Substitutions in a nanobody modelled against a glutaredoxin

The most distinctive residue of this site is the first cysteine of a Cys-Pro-Tyr-Cys motif, the classic redox center of glutaredoxins. The target was a glutaredoxin family protein, or possibly one domain of it, and the binder was a nanobody (VHH). Every structure and outcome below was computed, and none rests on a binding measurement.

Target sequence: MADKNVTVYSTQTCPYCKMVKEFLKENGVAFKEVDVAADPKEAEALVARTGQMGVPQIDIDGDVVVGFDKDKLKKKLGL

Starting nanobody: EVQLVESGGGLVQAGGSLRLSCVASGISVDDMAVAWYRQPPGNERDWVATIDGDTINYADSVKGRFTVSRDNAKNTLYLQMNSLEPEDTATYYCWDINNMIWGQGTLVTVSS

A model of the two together, with the target as the first chain:
Amino acid sequence: MADKNVTVYSTQTCPYCKMVKEFLKENGVAFKEVDVAADPKEAEALVARTGQMGVPQIDIDGDVVVGFDKDKLKKKLGL
Amino acid sequence: EVQLVESGGGLVQAGGSLRLSCVASGISVDDMAVAWYRQPPGNERDWVATIDGDTINYADSVKGRFTVSRDNAKNTLYLQMNSLEPEDTATYYCWDINNMIWGQGTLVTVSS
Repeated sequence: MADKNVTVYSTQTCPYCKMVKEFLKENGVAFKEVDVAADPKEAEALVARTGQMGVPQIDIDGDVVVGFDKDKLKKKLGL
Repeated sequence: EVQLVESGGGLVQAGGSLRLSCVASGISVDDMAVAWYRQPPGNERDWVATIDGDTINYADSVKGRFTVSRDNAKNTLYLQMNSLEPEDTATYYCWDINNMIWGQGTLVTVSS
């Protein structure tokens, strides 16, 4: 429905991850967070899918945006 | 500008030890979230360890054998690898998770 399954992969010290989360909050997008430094099993699964080892990565219903790419996020979220 | 340079790779006998270095510039190692990854020849990249602030995590395959540390005076992260096995043969990368910056890698070859 309005329920896109959004997961933000982040670390505690990541400034771009903070920017992504602010962007999502400002646009009323609910999301779940995964701390890749604290939960390396989830990080391994993400790397296997995307080939990227950094954060932020934003999984939107199985479609992953790598980095804080505002244009791609808007497009995939219908904003 | 943040840059990372890995070094310390080489040829080592099974059961041996090796210490890899990741020298950072443009950022303090205290402020980094760093992942060590490795890519075995002809295979996918494999997570090894992470360090983010005071939190350190290891993959099960290396736990007890590998140790991550920081040297603030040299602005360097280390990966101490003990009890090496042929399966540890790979190119090892340190990755700045937060800035998506990675080095060129350093090759570790463990002979049986």

Residues are numbered sequentially along each chain, without an antibody numbering scheme. All substitutions were in the nanobody, and each variant was built on and compared with the current lead, the best design up to that point. The first lead was the starting nanobody, which could not be placed reliably on the target.

Variant 1. M32I, in CDR1, left predicted binding essentially unchanged. A flexible methionine became a branched, stiffer hydrophobic residue, but neither version had a dependable binding mode, so there were no contacts to compare. Met32 stayed.

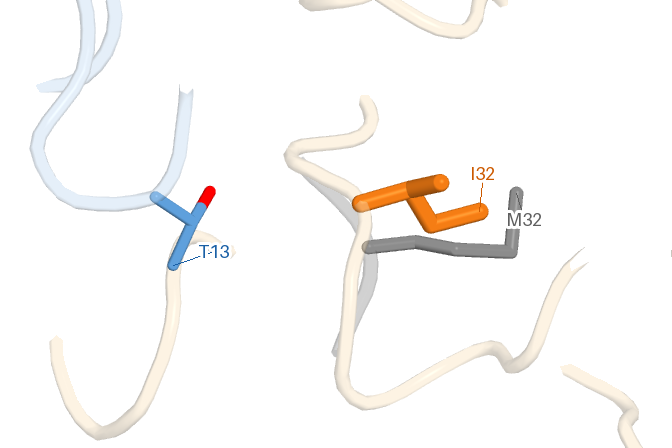
M32I near target Thr13, with the old side chain in gray, the new one in orange and the target's residues in blue. Here and below, any dashes link polar atoms that lie close in one sampled model; the text counts only contacts that most of the models share.

Variant 2. With D31E, also in CDR1, computed binding stayed about level. Glutamate kept the negative charge and extended it by a methylene group, and the nanobody's placement remained uncertain. The starting design was still the current lead.

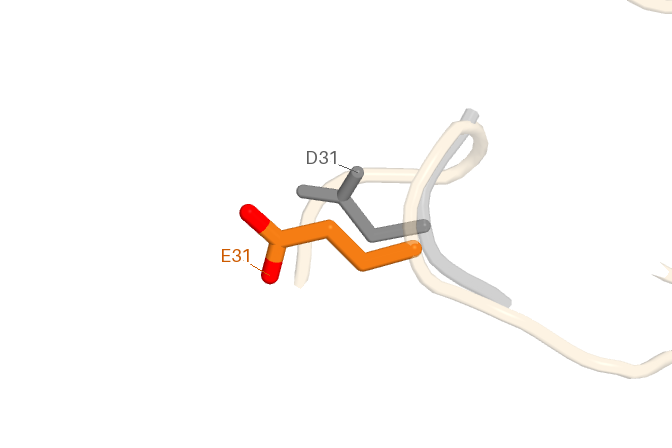
D31E, with no target residue close enough to be drawn.

Variant 3. I97W, in CDR3, improved predicted binding. Where the isoleucine version had no reliable placement, this one settled onto the target, with Trp97 lying against target Thr11, Val36, Ala43, Met53, Gly54 and Val55. These residues offer a largely nonpolar surface, and the broad indole ring probably covered enough of it to anchor the nanobody in a way isoleucine could not. This variant became the current lead.

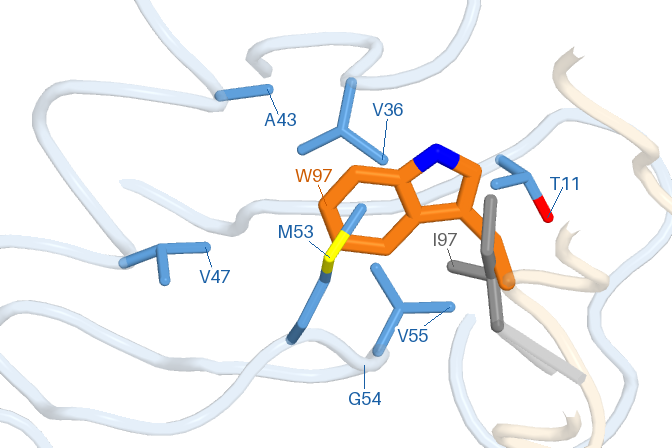
I97W among target Thr11, Val36, Ala43, Val47, Met53, Gly54 and Val55.

Variant 4. Computed binding went up with W95F, in CDR3. Both the old tryptophan and the new phenylalanine rested on target Met53, so the contacts did not explain the gain. Aromatic rings generally pair well with methionine, and the smaller ring may simply have fitted more comfortably. Phe95 was carried forward with Trp97.

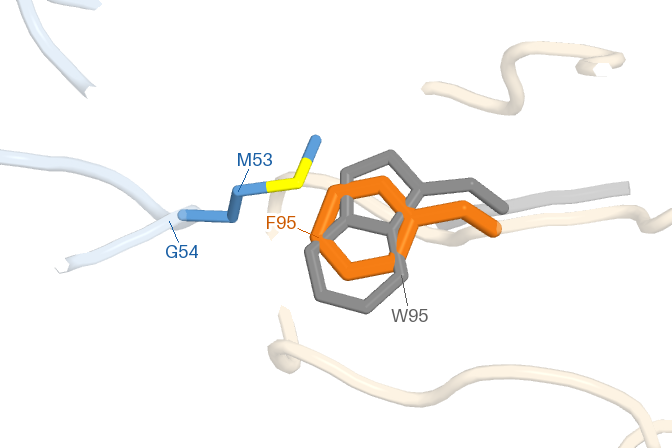
W95F beside target Met53 and Gly54.

Variant 5. D52E, in CDR2, was computed to be unfavorable. Binder Asp52 had hydrogen-bonded to target Thr13 and to the backbone of Gln12 and Thr13, while touching Gln12 and Ala37. Glutamate kept these contacts, added a hydrogen bond to Thr11 and packed against both threonines. Like aspartate, it sat near the negative charge of target Asp35. However, binder Thr55 lost its hydrogen bond to target Gln12, suggesting that the extra length disturbed the neighboring fit. Asp52 was retained.

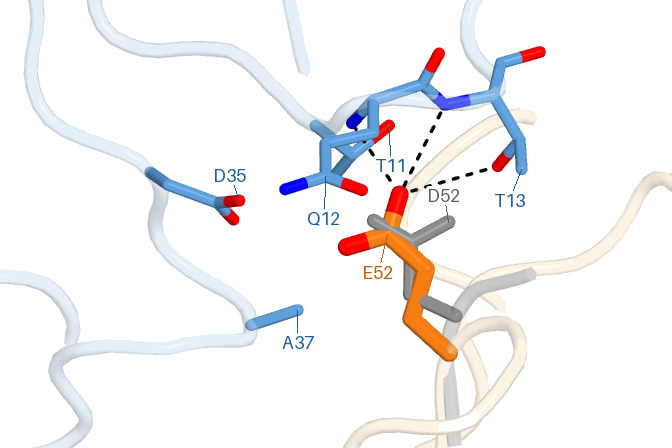
D52E with target Thr11, Gln12, Thr13, Asp35 and Ala37.

Variant 6. T55N, in CDR2, made no real difference to predicted binding. Threonine's hydroxyl and asparagine's amide can each donate or accept hydrogen bonds, and both residues bonded to target Gln12. They appeared interchangeable in that role, and the current lead kept Thr55.

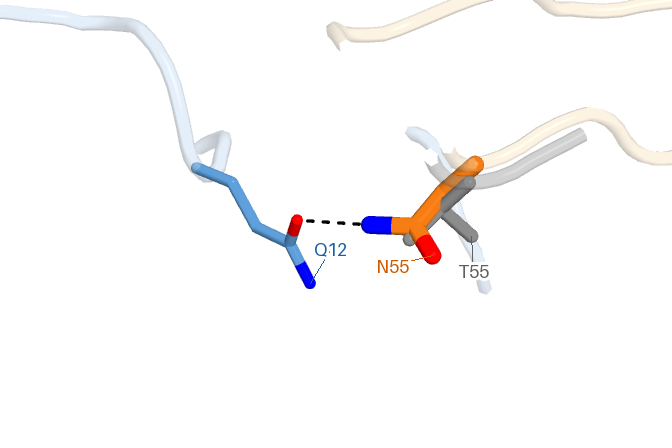
T55N next to target Gln12.

Variant 7. Predicted binding was greatly reduced by N98V, in CDR3. Binder Asn98 had formed hydrogen bonds with target Thr11 and Thr13 and leaned on Cys14, the motif's first cysteine. With valine, the complex no longer had a trustworthy arrangement. Valine is similar in size but has no polar side-chain atoms, so the missing hydrogen bonds were a likely cause, perhaps compounded by its branched shape. Asn98 stayed.

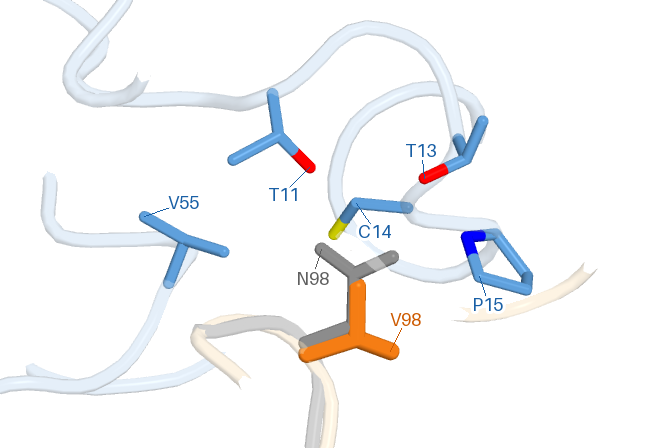
N98V with target Thr11, Thr13, Cys14, Pro15 and Val55.

Variant 8. F95P, in CDR3, sent computed binding down. Proline still touched target Met53, as phenylalanine had, and binder Trp97 even gained contact with target Val47, so the contacts alone did not account for the drop. Proline offers less surface than an aromatic ring and restricts the backbone, either of which could have mattered at the base of this loop. Phe95 remained.

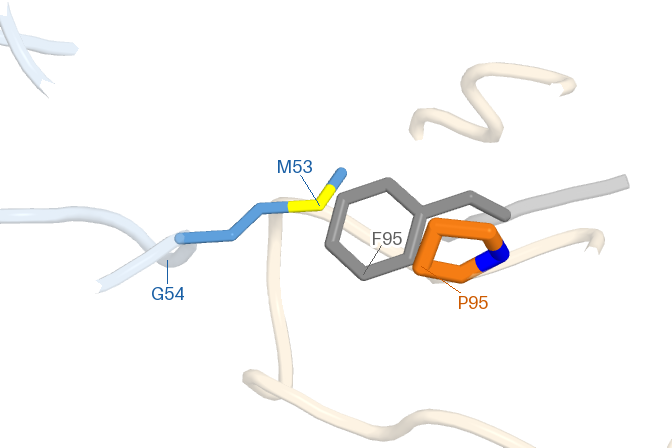
F95P beside target Met53 and Gly54.

Variant 9. A33W, in CDR1, was computed to be strongly unfavorable. The methyl group of binder Ala33 had sat against target Thr11, whereas the tryptophan variant could not be positioned with any confidence. Alanine was already touching the target, so there was probably no room for an indole ring. The substitution was discarded.

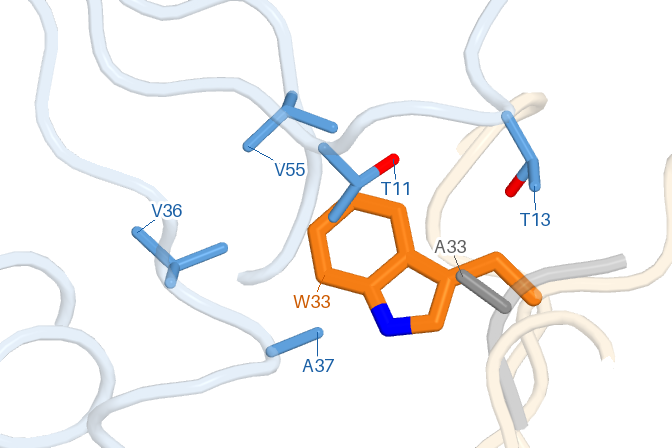
A33W with target Thr11, Thr13, Val36, Ala37 and Val55.

Variant 10. With G53L, in CDR2, predicted binding was improved. Glycine had only grazed target Thr13, while leucine packed against both Gln12 and Thr13. Binder Thr55 also gained contact with target Ala38, although binder Asp52 gave up its packing on Gln12 and its hydrogen bond to the Thr13 backbone. Polar residues have carbon surfaces too, and covering these with leucine seemingly outweighed the losses. Leu53 joined the current lead.

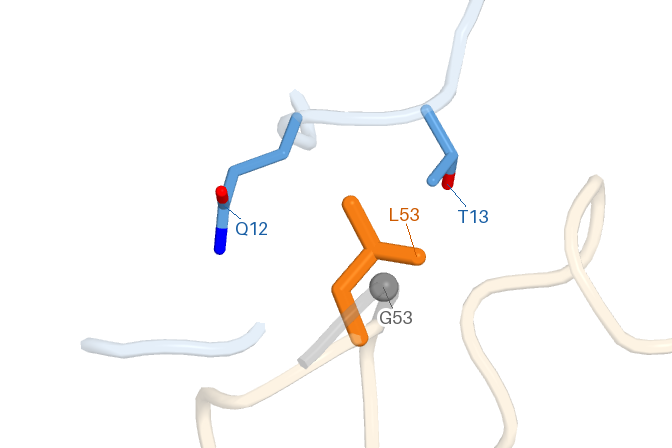
G53L beside target Gln12 and Thr13.

Variant 11. Computed binding went down sharply with D52Y, in CDR2. Binder Asp52 had been hydrogen-bonded to target Thr13 and the Gln12 backbone and in contact with Ala37. Tyrosine removed the like-charge pairing with target Asp35, but the variant had no reliable binding mode. Taken with the glutamate result, this suggested a tight polar spot where a short side chain mattered more than relief from repulsion. Asp52 was kept.

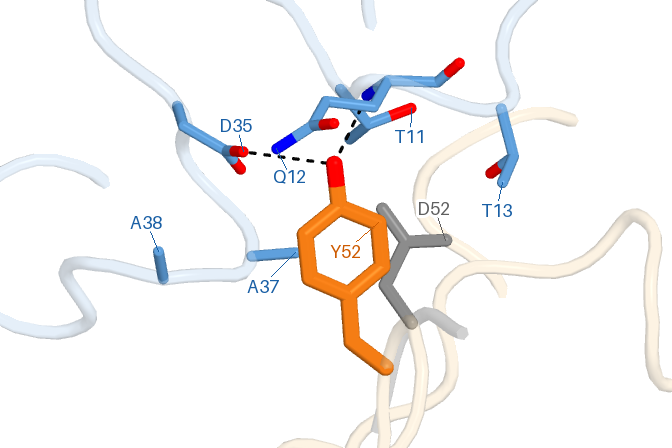
D52Y with target Thr11, Gln12, Thr13, Asp35, Ala37 and Ala38.

Variant 12. T55P, in CDR2, reduced predicted binding. Binder Thr55 had hydrogen-bonded to target Gln12 and lain against Ala37 and Ala38, but proline only brushed Gln12. Since asparagine had preserved the hydrogen bond and been tolerated earlier, losing the polar group was a plausible cause, along with the lost packing and the stiffer backbone. Thr55 stayed.

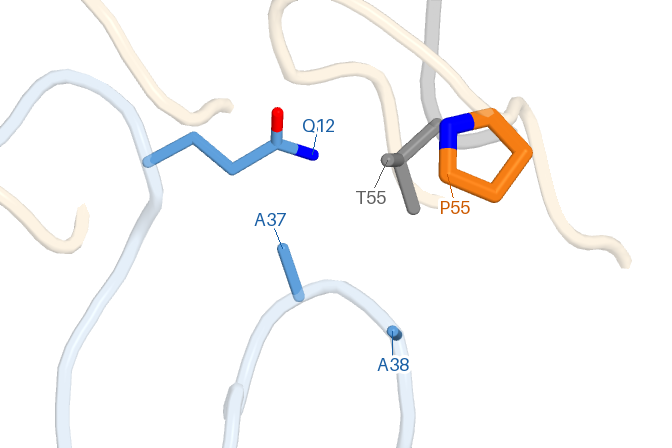
T55P near target Gln12, Ala37 and Ala38.

Variant 13. L53A, in CDR2, was computed to be unfavorable. Alanine scarcely reached target Gln12 and Thr13, which leucine had covered. Binder Asp52 regained its packing on Gln12, but binder Thr55 lost contact with target Ala38, and binder Asn57 lost a hydrogen bond to the target Ala37 backbone. With glycine and alanine both trailing leucine, this position seemed to need enough reach to meet the target and help seat the loop. Leu53 was retained.

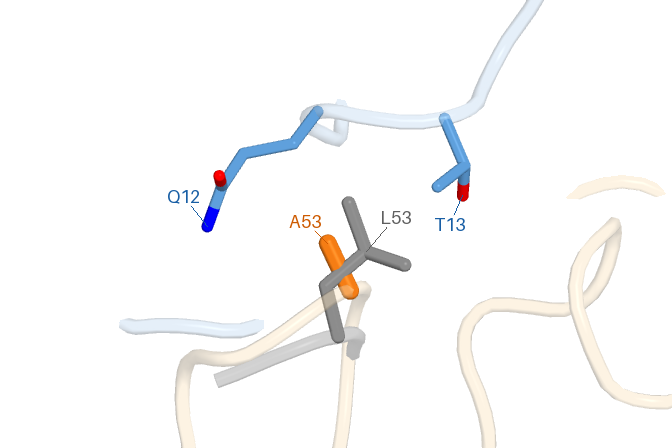
L53A beside target Gln12 and Thr13.

Variant 14. Computed binding went down with D30A, in CDR1. Aspartate and alanine each had only marginal contact with target Thr13, so the interface offered no explanation. An effect on loop shape or overall charge was possible but untested. The current lead kept Asp30.

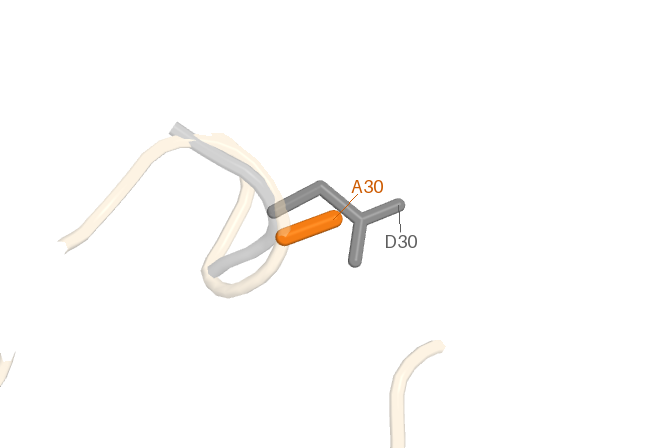
D30A, with no target residue near enough to be drawn.

Variant 15. A33H, in CDR1, reduced predicted binding by a wide margin. The snug contact of binder Ala33 with target Thr11 gave way to an uncertain placement of the whole nanobody. Histidine is smaller and more polar than tryptophan, yet it had the same effect, which again pointed to a shortage of space. It was not adopted.

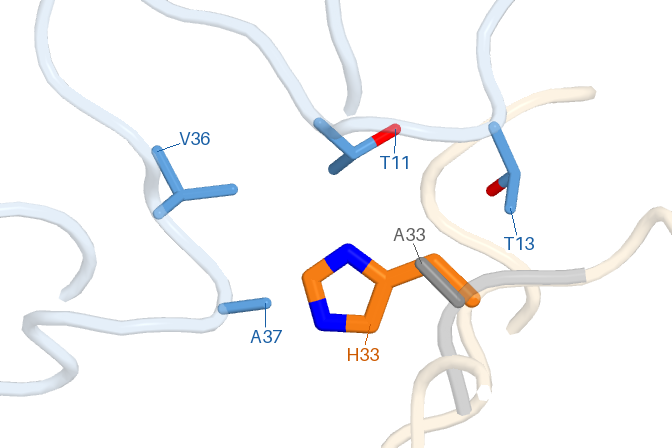
A33H with target Thr11, Thr13, Val36 and Ala37.

Variant 16. With A33Y, in CDR1, computed binding went down steeply. Once more, replacing the alanine that touched target Thr11 left no dependable complex. Tryptophan, histidine and tyrosine differ in polarity but all carry rigid rings, making bulk the simplest shared explanation. Ala33 stayed, though other small residues were not tested.

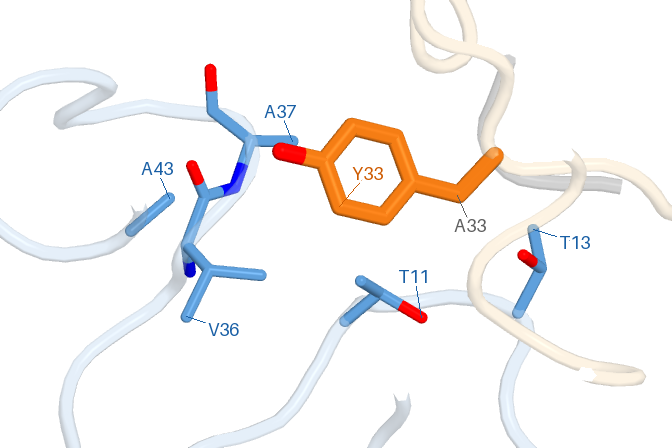
A33Y with target Thr11, Thr13, Val36, Ala37 and Ala43.

Variant 17. M100R, in CDR3, was computed to be favorable. Methionine had packed against target Met53 and Gly54. Arginine kept that packing and added a hydrogen bond to the Met53 backbone. Its long aliphatic stem can stand in for methionine while its tip supplies hydrogen-bond donors, a combination that probably suited this loop of the target. Arg100 entered the current lead.

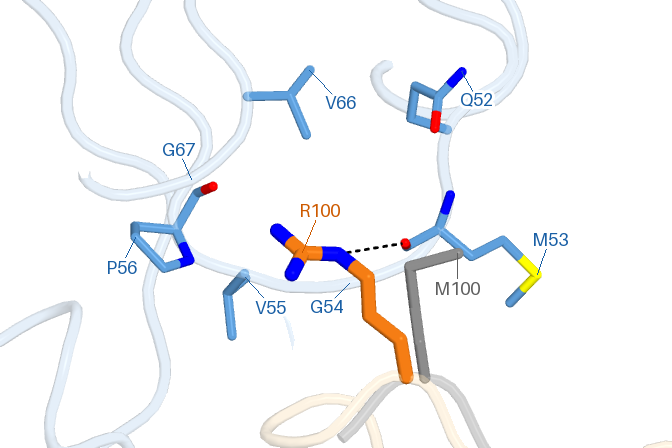
M100R with target Gln52, Met53, Gly54, Val55, Pro56, Val66 and Gly67.

Variant 18. Predicted binding was reduced by R100H, in CDR3. Histidine preserved arginine's hydrogen bond to the target Met53 backbone and its packing on Met53, but no longer lay against Gly54. Methionine had offered the packing without the bond, and histidine offered the bond with less packing, so arginine's advantage probably came from providing both. Arg100 was kept.

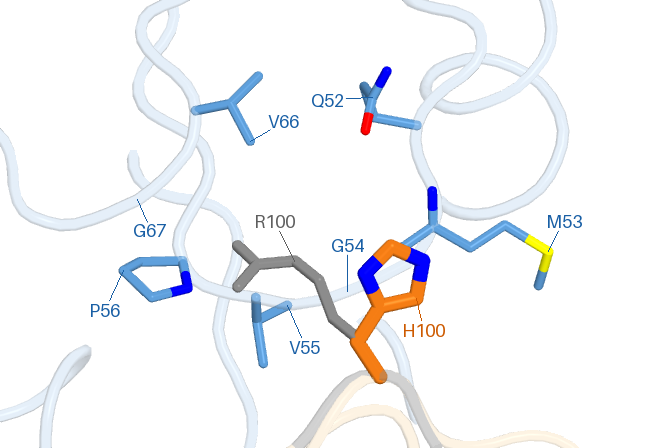
R100H with target Gln52, Met53, Gly54, Val55, Pro56, Val66 and Gly67.

The best design overall was variant 17, carrying G53L+W95F+I97W+M100R. Its predicted binding was greatly improved over the start, and its interface was modelled with confidence.

Final nanobody: EVQLVESGGGLVQAGGSLRLSCVASGISVDDMAVAWYRQPPGNERDWVATIDLDTINYADSVKGRFTVSRDNAKNTLYLQMNSLEPEDTATYYCFDWNNRIWGQGTLVTVSS

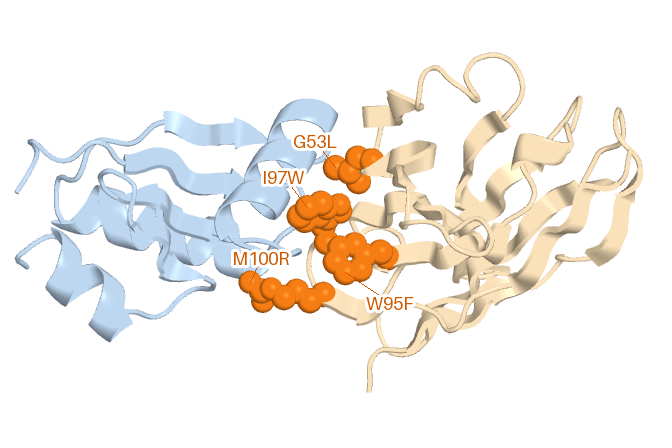
The whole final complex, with the target in pale blue, the binder in pale orange and the side chains that differ from the start as orange spheres.

For this target, the predictions favored a large aromatic anchor at binder position 97. In the final model, Trp97 covered target Val36, Ala43, Met53, Gly54 and Val55, and its backbone hydrogen-bonded to that of Val55. Target Met53 was also contacted by binder Phe95, Arg100 and the framework residues Tyr37 and Trp102. Phenylalanine was preferred at 95, and at 100 a long side chain able both to pack and to hydrogen-bond to the target backbone.

Along the target loop from Thr11 to Cys14, the predictions favored compact polar partners: binder Asn98, Asp52 and either threonine or asparagine at 55. These were complemented by a leucine-sized hydrophobic residue at binder 53 and a small alanine at 33. Binder Trp47, Thr50 and Asn57 completed the interface around target Ala37 and Pro40, although they were never varied.

The changes to avoid, as computed, were above all rings at binder position 33, tyrosine at 52 and valine at 98. Lesser penalties came from glutamate at 52, proline at 55 or 95, a small residue at 53, histidine at 100 and, for reasons that remained unclear, alanine at 30.